# Editing a nanobody against a DUF4325 domain-containing protein

The target was a DUF4325 domain-containing protein from Gammaproteobacteria.

Target sequence: MNIIYHELPSGDLASRNLAIPQRQKIEEAISSQESVIEIDLRSVSSISESYADELFGVLVKTYGQETVLSHMKLVNADDFILHSIASVIKRRSQEFRACA

Starting nanobody, numbered sequentially along the chain: QVQLQESGGGLEQPGGSLRLSCATSGVISDIIATGWYRQAPGKQRELVATFIFGILEVYADFVEGRFTISRDNAKNTVYLQMNGLRPEDTAVYYCHALRYLSGTGGNESYWGQGTQVTVSS

This is the structural model for those sequences.
């Protein structure tokens, strides 16, 4: 399993449009054979629900919760950022099952 | 409600190891993260490691590969294997569970009583 390192941009991550290139980098790493992406949140001060949804929620909707989460690690994240991300993932997982 | 029961703390020498355990009971279907925080005297409580959905591992920077989080789904138990212990690891270690609130899309934290880890200087 290859470990690919990726650091998120600094500051307050609020714009969904700005999350798209970051999601695409994560998606590339997840799609490459047997890779785990290590996502570093050390420079992130806050994350909006819309940014977190584009970054993680869209991936969960596309590939399913187990596939996405088994190919990533999160490091250096503040509590409230982790908790917001987890809540977004749970919400998208519930929506994924409802459409199936 | 969610109940958390910790065990495994104690006194150790630098370079030593300890294994912490946290059993979760009660309403566990909405638990989206389970993990470990610590609080040293005079400091704020800080994340050590957590499991999100029992899959996604999250570690604090100071862990530096020394600690490993793991789980036993049959026992609803999460473990923290602590290797290479240092005096600065001395703290009360708390089990934490994050519950998703489906009505609001928010979350709620639950805490154990804490277990003391002491690494001699």

All structures and binding effects here were predicted by a model, and experiments might show something different.

## The CDR2 region and its neighbours

The first candidate combined I52T and E57V, and it came out far behind the starting design in the prediction. The binder's Ile52 had rested against Ala86 in a target helix, while its Glu57 had grazed the target's Lys73 and Leu74. With one position made more polar and the other stripped of charge, no reliable binding arrangement emerged, and neither edit could be blamed alone.

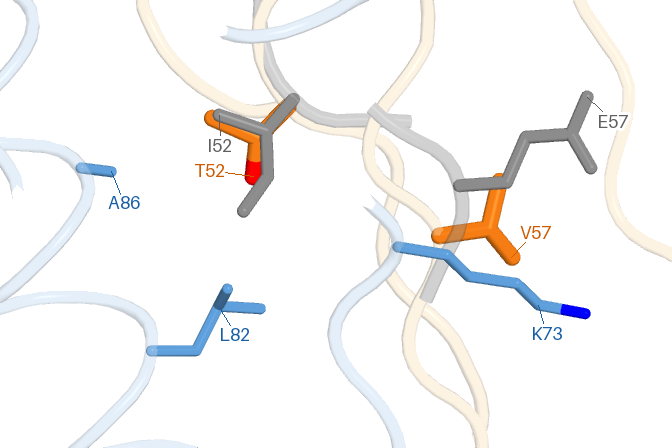
I52T and E57V near the target's Lys73, Leu82 and Ala86, with old side chains gray, new ones orange and target residues blue. Dashes in these pictures mark polar contacts in a single prediction; the text counts only contacts that most of the models share.

T50W with I52D was expected to hurt greatly. The binder's Thr50 had only brushed the target's Leu82, and the variant could not be placed with confidence. Tryptophan may have crowded that spot, or aspartate may have brought an unpaired charge against the target's nonpolar Ala86.

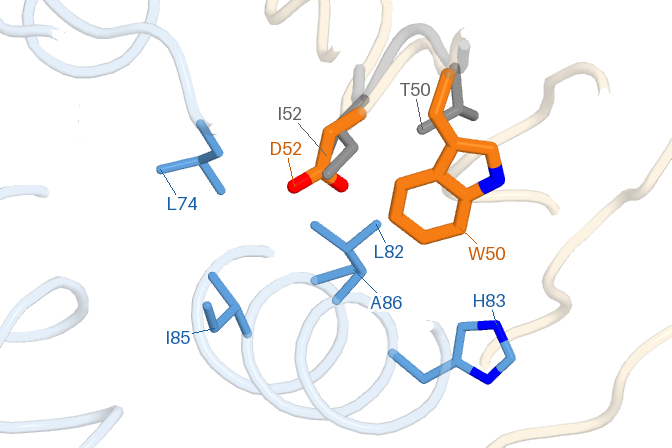
T50W and I52D beside the target's Leu82, His83 and Ala86.

On its own, L56V fell far behind in the prediction. The binder's Leu56 had nestled among the target's Leu69, Met72, Lys73 and Leu74, where a helix gives way to a strand. No dependable complex emerged with valine, which is shorter and branches next to the backbone, and so perhaps could not reach into this site.

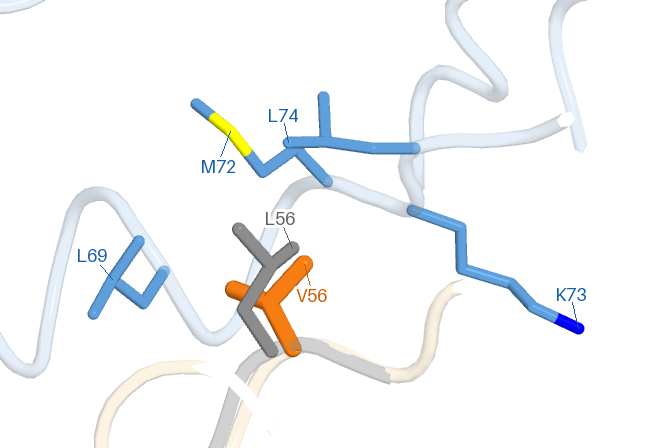
L56V among the target's Leu69, Met72, Lys73 and Leu74.

Pairing I32E in CDR1 with L56I also put the candidate far behind in the prediction. The binder's Ile32 had lain against the target's Ala86 and Lys90, and the variant's placement was uncertain. Glutamate can pair with lysine but may have spoiled the nonpolar contact, while isoleucine shares valine's early branch.

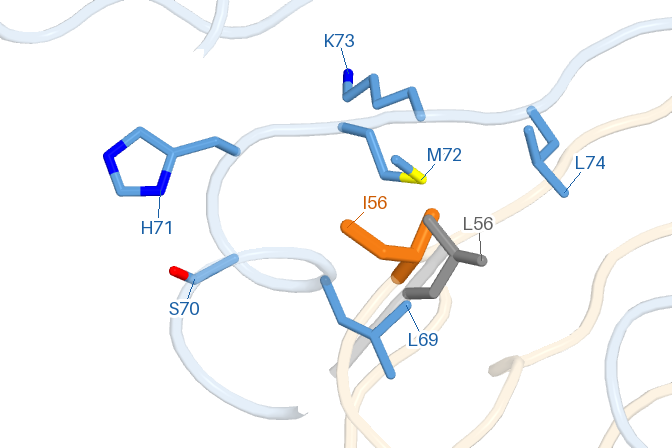
L56I laid onto the earlier design's pose, near the target's Leu69, Met72 and Leu74.

The single edit L56R was expected to hurt severely. It gave no trustworthy pose. Arginine has ample reach, so its charge or bulk probably suited the largely nonpolar site poorly.

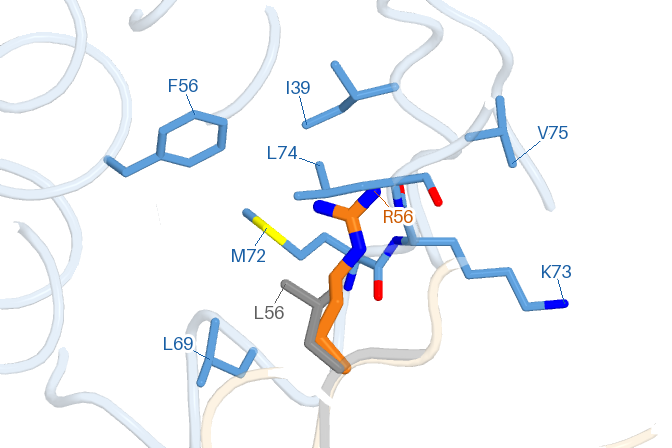
L56R laid onto the earlier design's pose, near the target's Leu69, Lys73 and Leu74.

A candidate carrying F53N and I55T came out behind in the prediction, leaving the starting design as the current lead. The binder's Phe53 had spanned the target's Gln65, Leu69, Ala86, Ile89 and Lys90. Asparagine made hydrogen bonds with Gln65 and Ala86 but packed only against Ile89. The binder's Thr55 kept isoleucine's contacts with the target's Leu69 and Ser70 and hydrogen-bonded to Glu66, while framework Tyr37 lost its bond to the target's His83. The new polar contacts apparently did not repay what was lost.

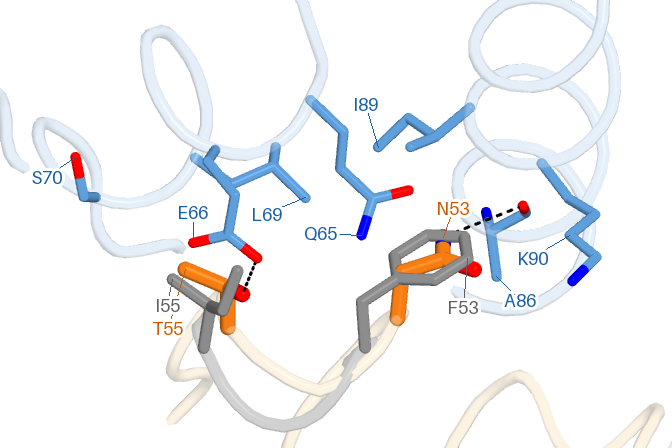
F53N and I55T with the target's Gln65, Glu66, Leu69, Ala86 and Ile89.

L56Q came out ahead in the prediction and became the current lead. In place of leucine's packing, the binder's Gln56 hydrogen-bonded to the backbone of the target's Met72. A neutral, flexible amide can satisfy an exposed backbone group, which may explain the gain. It came even though the binder lost the Tyr37 bond to the target's His83 and the Ile55 contacts with the target's Glu66 and Ser70.

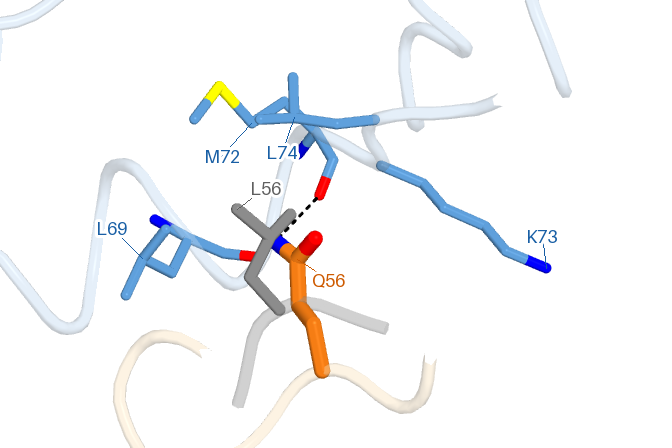
L56Q beside the target's Leu69, Met72, Lys73 and Leu74.

## CDR3 and the helix it faces

Against this lead, I32L with Y100V was expected to hurt badly. The binder's Tyr100 had lain along the target's Ser87, Lys90 and Arg91, and its Ile32 against Ala86 and Lys90. No convincing pose remained, possibly because valine covered less of the helix or leucine fitted differently.

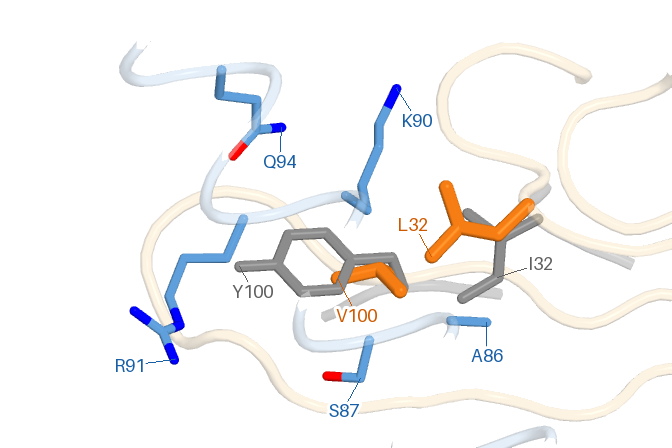
I32L and Y100V near the target's Ala86, Ser87, Lys90 and Arg91.

The prediction placed I52P with Y100I far behind. The binder's Ile52 had touched the target's Leu82 and Ala86, and the variant found no reliable position. Proline might have distorted CDR2, and isoleucine lacked tyrosine's broad ring.

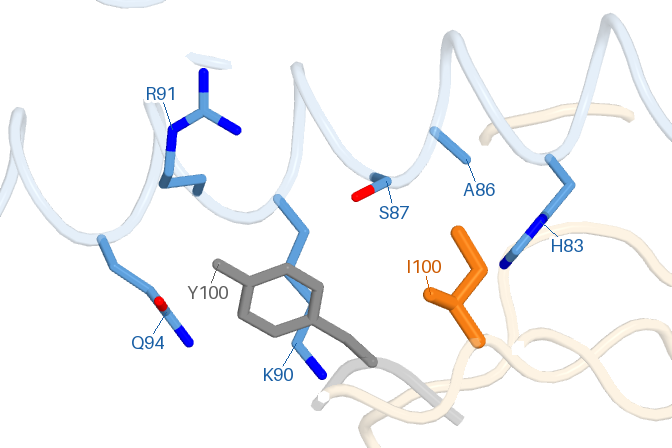
Y100I beside the target's Ser87, Lys90 and Arg91.

Tested alone, Y100Q came out behind in the prediction. The nanobody adopted a different pose, with its Gln100 against the target's Lys73. This suggested that the tyrosine ring had helped hold CDR3 on the helix.

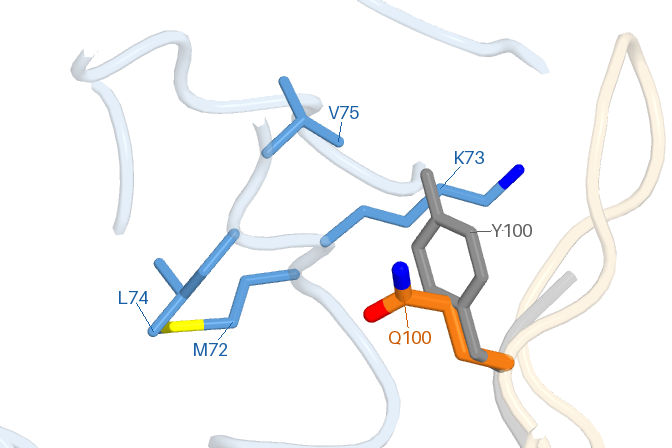
Y100Q near the target's Met72, Lys73 and Leu74, with the old binder laid onto the new pose.

L98T was expected to hurt a great deal. The binder's Leu98 had leaned on the target's His83, and without it the complex was uncertain. Small, polar threonine probably could not cover the histidine ring as well.

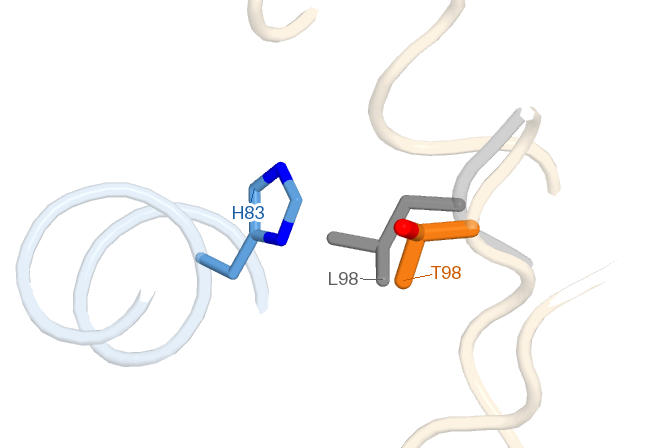
L98T next to the target's His83.

Together, F53D and Y100Q finished far behind in the prediction. In the current lead, the binder's Phe53 lay among the target's Leu69, Leu74, Ile85, Ala86 and Ile89, whereas the variant had no credible placement. The setback exceeded that of Y100Q alone, plausibly because burying aspartate among nonpolar residues is costly.

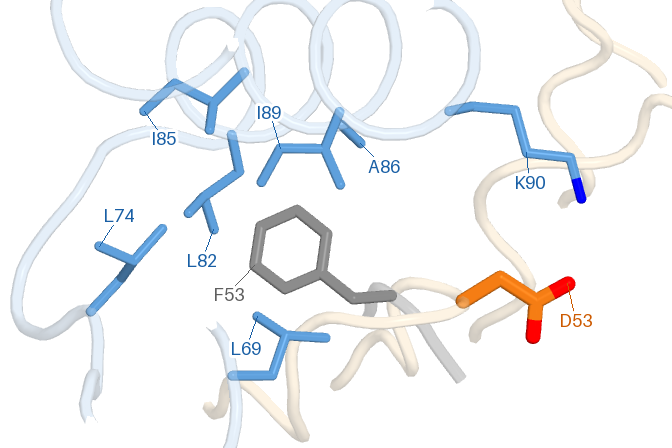
F53D among the target's Leu69, Leu74, Ile85, Ala86 and Ile89.

With H96N, the design came out far behind in the prediction. The binder's His96 had only skimmed the target's His83, and asparagine made no lasting contact. The binder's Asn107 also lost a hydrogen bond to the backbone of His83. These small changes did not readily explain so large a setback.

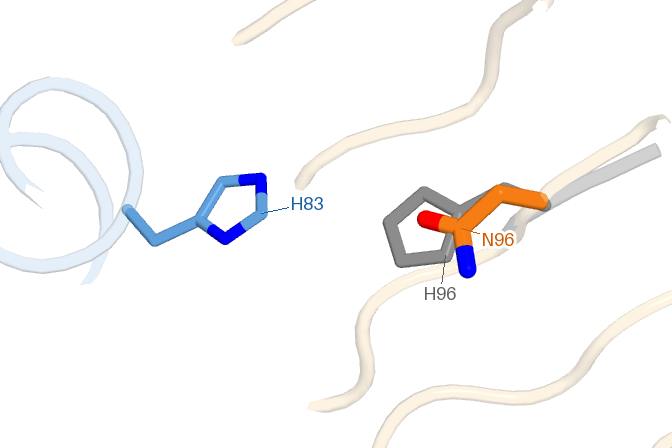
H96N near the target's His83.

## Across the three loops

A33L with F53L came out far ahead in the prediction, and both edits joined Gln56 in the current lead. In CDR1, Ala33 had made no consistent contact, whereas leucine reached the target's His83 and Ala86. The binder's Leu53 gave up a backbone hydrogen bond to the target's Gln65 and settled against Leu69, Ile89 and Lys90. Nearby, the binder's Ile52 traded the target's Ala86 for Leu69, its Ile55 reached Gln65, and its Tyr37 regained the bond to His83. Nonpolar bulk may have been better distributed over the helices, although neither edit was tested alone.

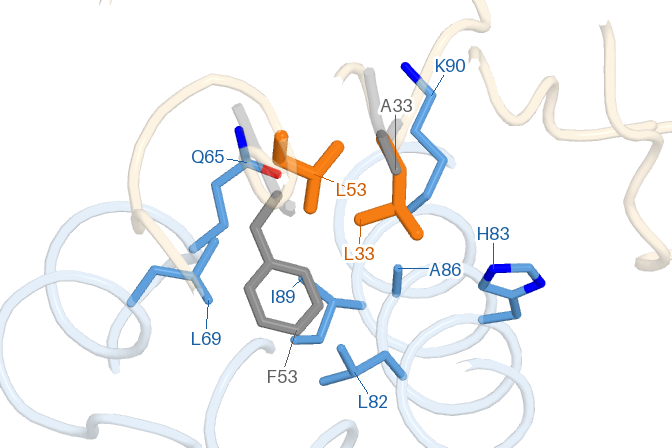
A33L and F53L with the target's Leu69, His83, Ala86, Ile89 and Lys90.

Adding Y100N and S109L was expected to hurt heavily. The binder's Asn100 hydrogen-bonded to the target's Ser87 and Lys90 but lost tyrosine's packing against Ser87 and Arg91. Binder position 109 hardly met the target's His83 before or after. The binder's Asp30 gained a salt bridge to Lys90, while its Tyr37 let go of His83. Extra polar bonds seemed a poor substitute for the ring, though S109L may have contributed.

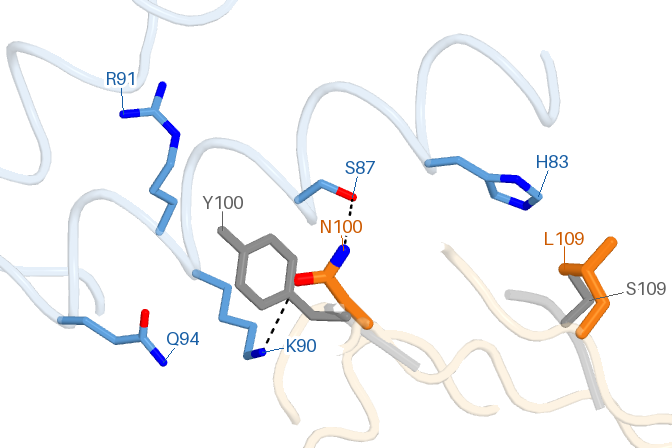
Y100N and S109L near the target's His83, Ser87, Lys90 and Arg91.

Q56G with G105Q landed far behind in the prediction. The binder's Gln56 had been bonding to the backbone of the target's Leu69, Met72 and Leu74. The pose changed, leaving the binder's Gly56 just grazing the target's Lys90, while its position 105 moved from near Ser87 to a backbone hydrogen bond with Lys73. Removing the side chain at 56 may have released an anchor.

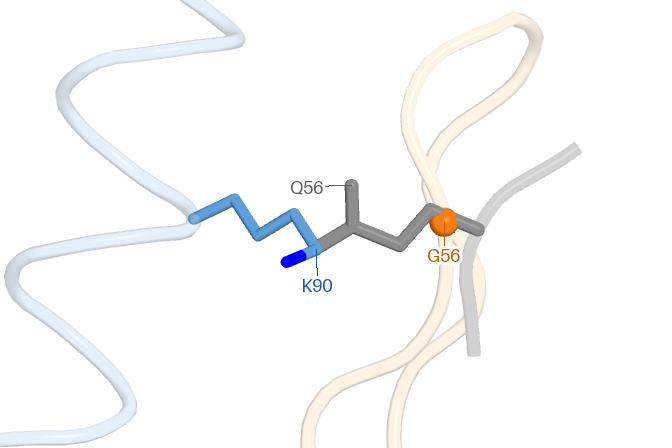
Q56G near the target's Lys90, with the old binder laid onto the new pose.

The combination of Q56L and T104S was expected to help, and it became the current lead. The binder's restored Leu56 exchanged glutamine's hydrogen bonds for packing against the target's Leu69, Met72, Lys73 and Leu74. Binder position 104 made no stable contact in either form. The binder's Leu33 and Thr50 closed onto the target's Leu82 and its Ile52 returned to Ala86, while some contacts with His83 and Ser87 disappeared. The preference at 56 may have reversed because of the leucines now at 33 and 53, but a role for T104S could not be excluded.

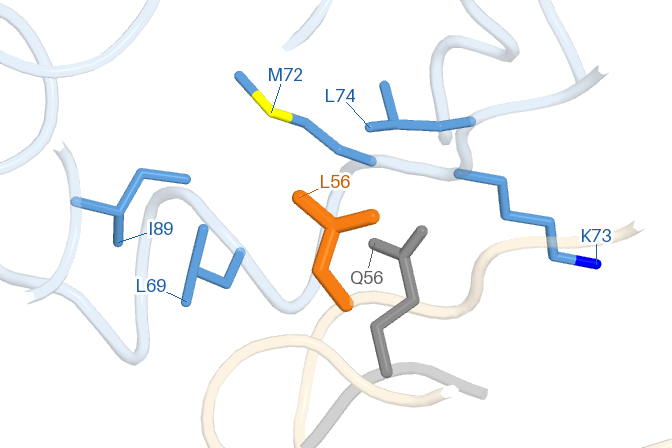
Q56L among the target's Leu69, Met72, Lys73 and Leu74.

## The whole interface

That last candidate was the best overall and came out far ahead of the start in the prediction. Its net edits were A33L, F53L and T104S.

Final sequence: QVQLQESGGGLEQPGGSLRLSCATSGVISDIILTGWYRQAPGKQRELVATFILGILEVYADFVEGRFTISRDNAKNTVYLQMNGLRPEDTAVYYCHALRYLSGSGGNESYWGQGTQVTVSS

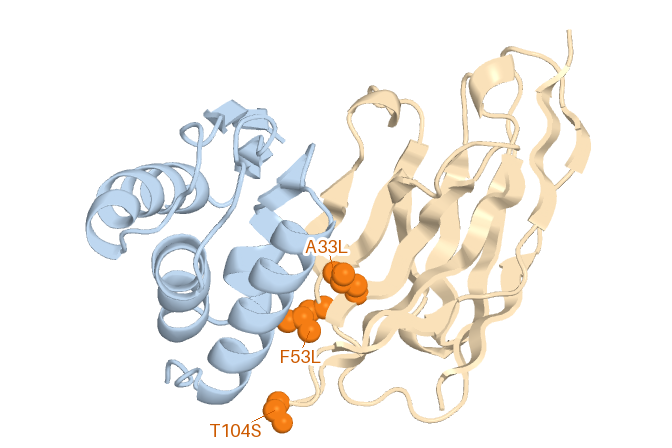
The final complex, with the target pale blue, the binder pale orange and side chains that differ from the start as orange spheres.

The predictions favored a nonpolar binder surface over the target's Leu69, Leu82, Ala86 and Ile89, supplied by Ile32, Ile52, Ile55 and the pair Leu33 and Leu53. At binder position 56 they favored a neutral side chain long enough to reach the target's strand: leucine in the final setting, glutamine in an earlier one. In CDR3 they favored keeping His96, Leu98 against the target's His83, and aromatic Tyr100 along the target's Ser87 and Lys90.

Polar contacts completed the modelled interface, although none of the following was tested in isolation. The binder's Asp30, Glu57 and Asp61 formed salt bridges with the target's Lys90, Lys73 and Arg42, respectively. Its Glu57 and Tyr59 paired backbone to backbone with the target's strand, and its Tyr37 and Asn107 bonded to the target's Asp79 and Ser87.

The predictions disfavored valine, arginine and probably glycine at binder position 56, as well as the smaller replacements tried at 96, 98 and 100. Every candidate with an acidic residue at 32, 52 or 53 also fell far behind, though each carried a second edit. On this target, giving up nonpolar packing for extra hydrogen bonds was usually expected to hurt.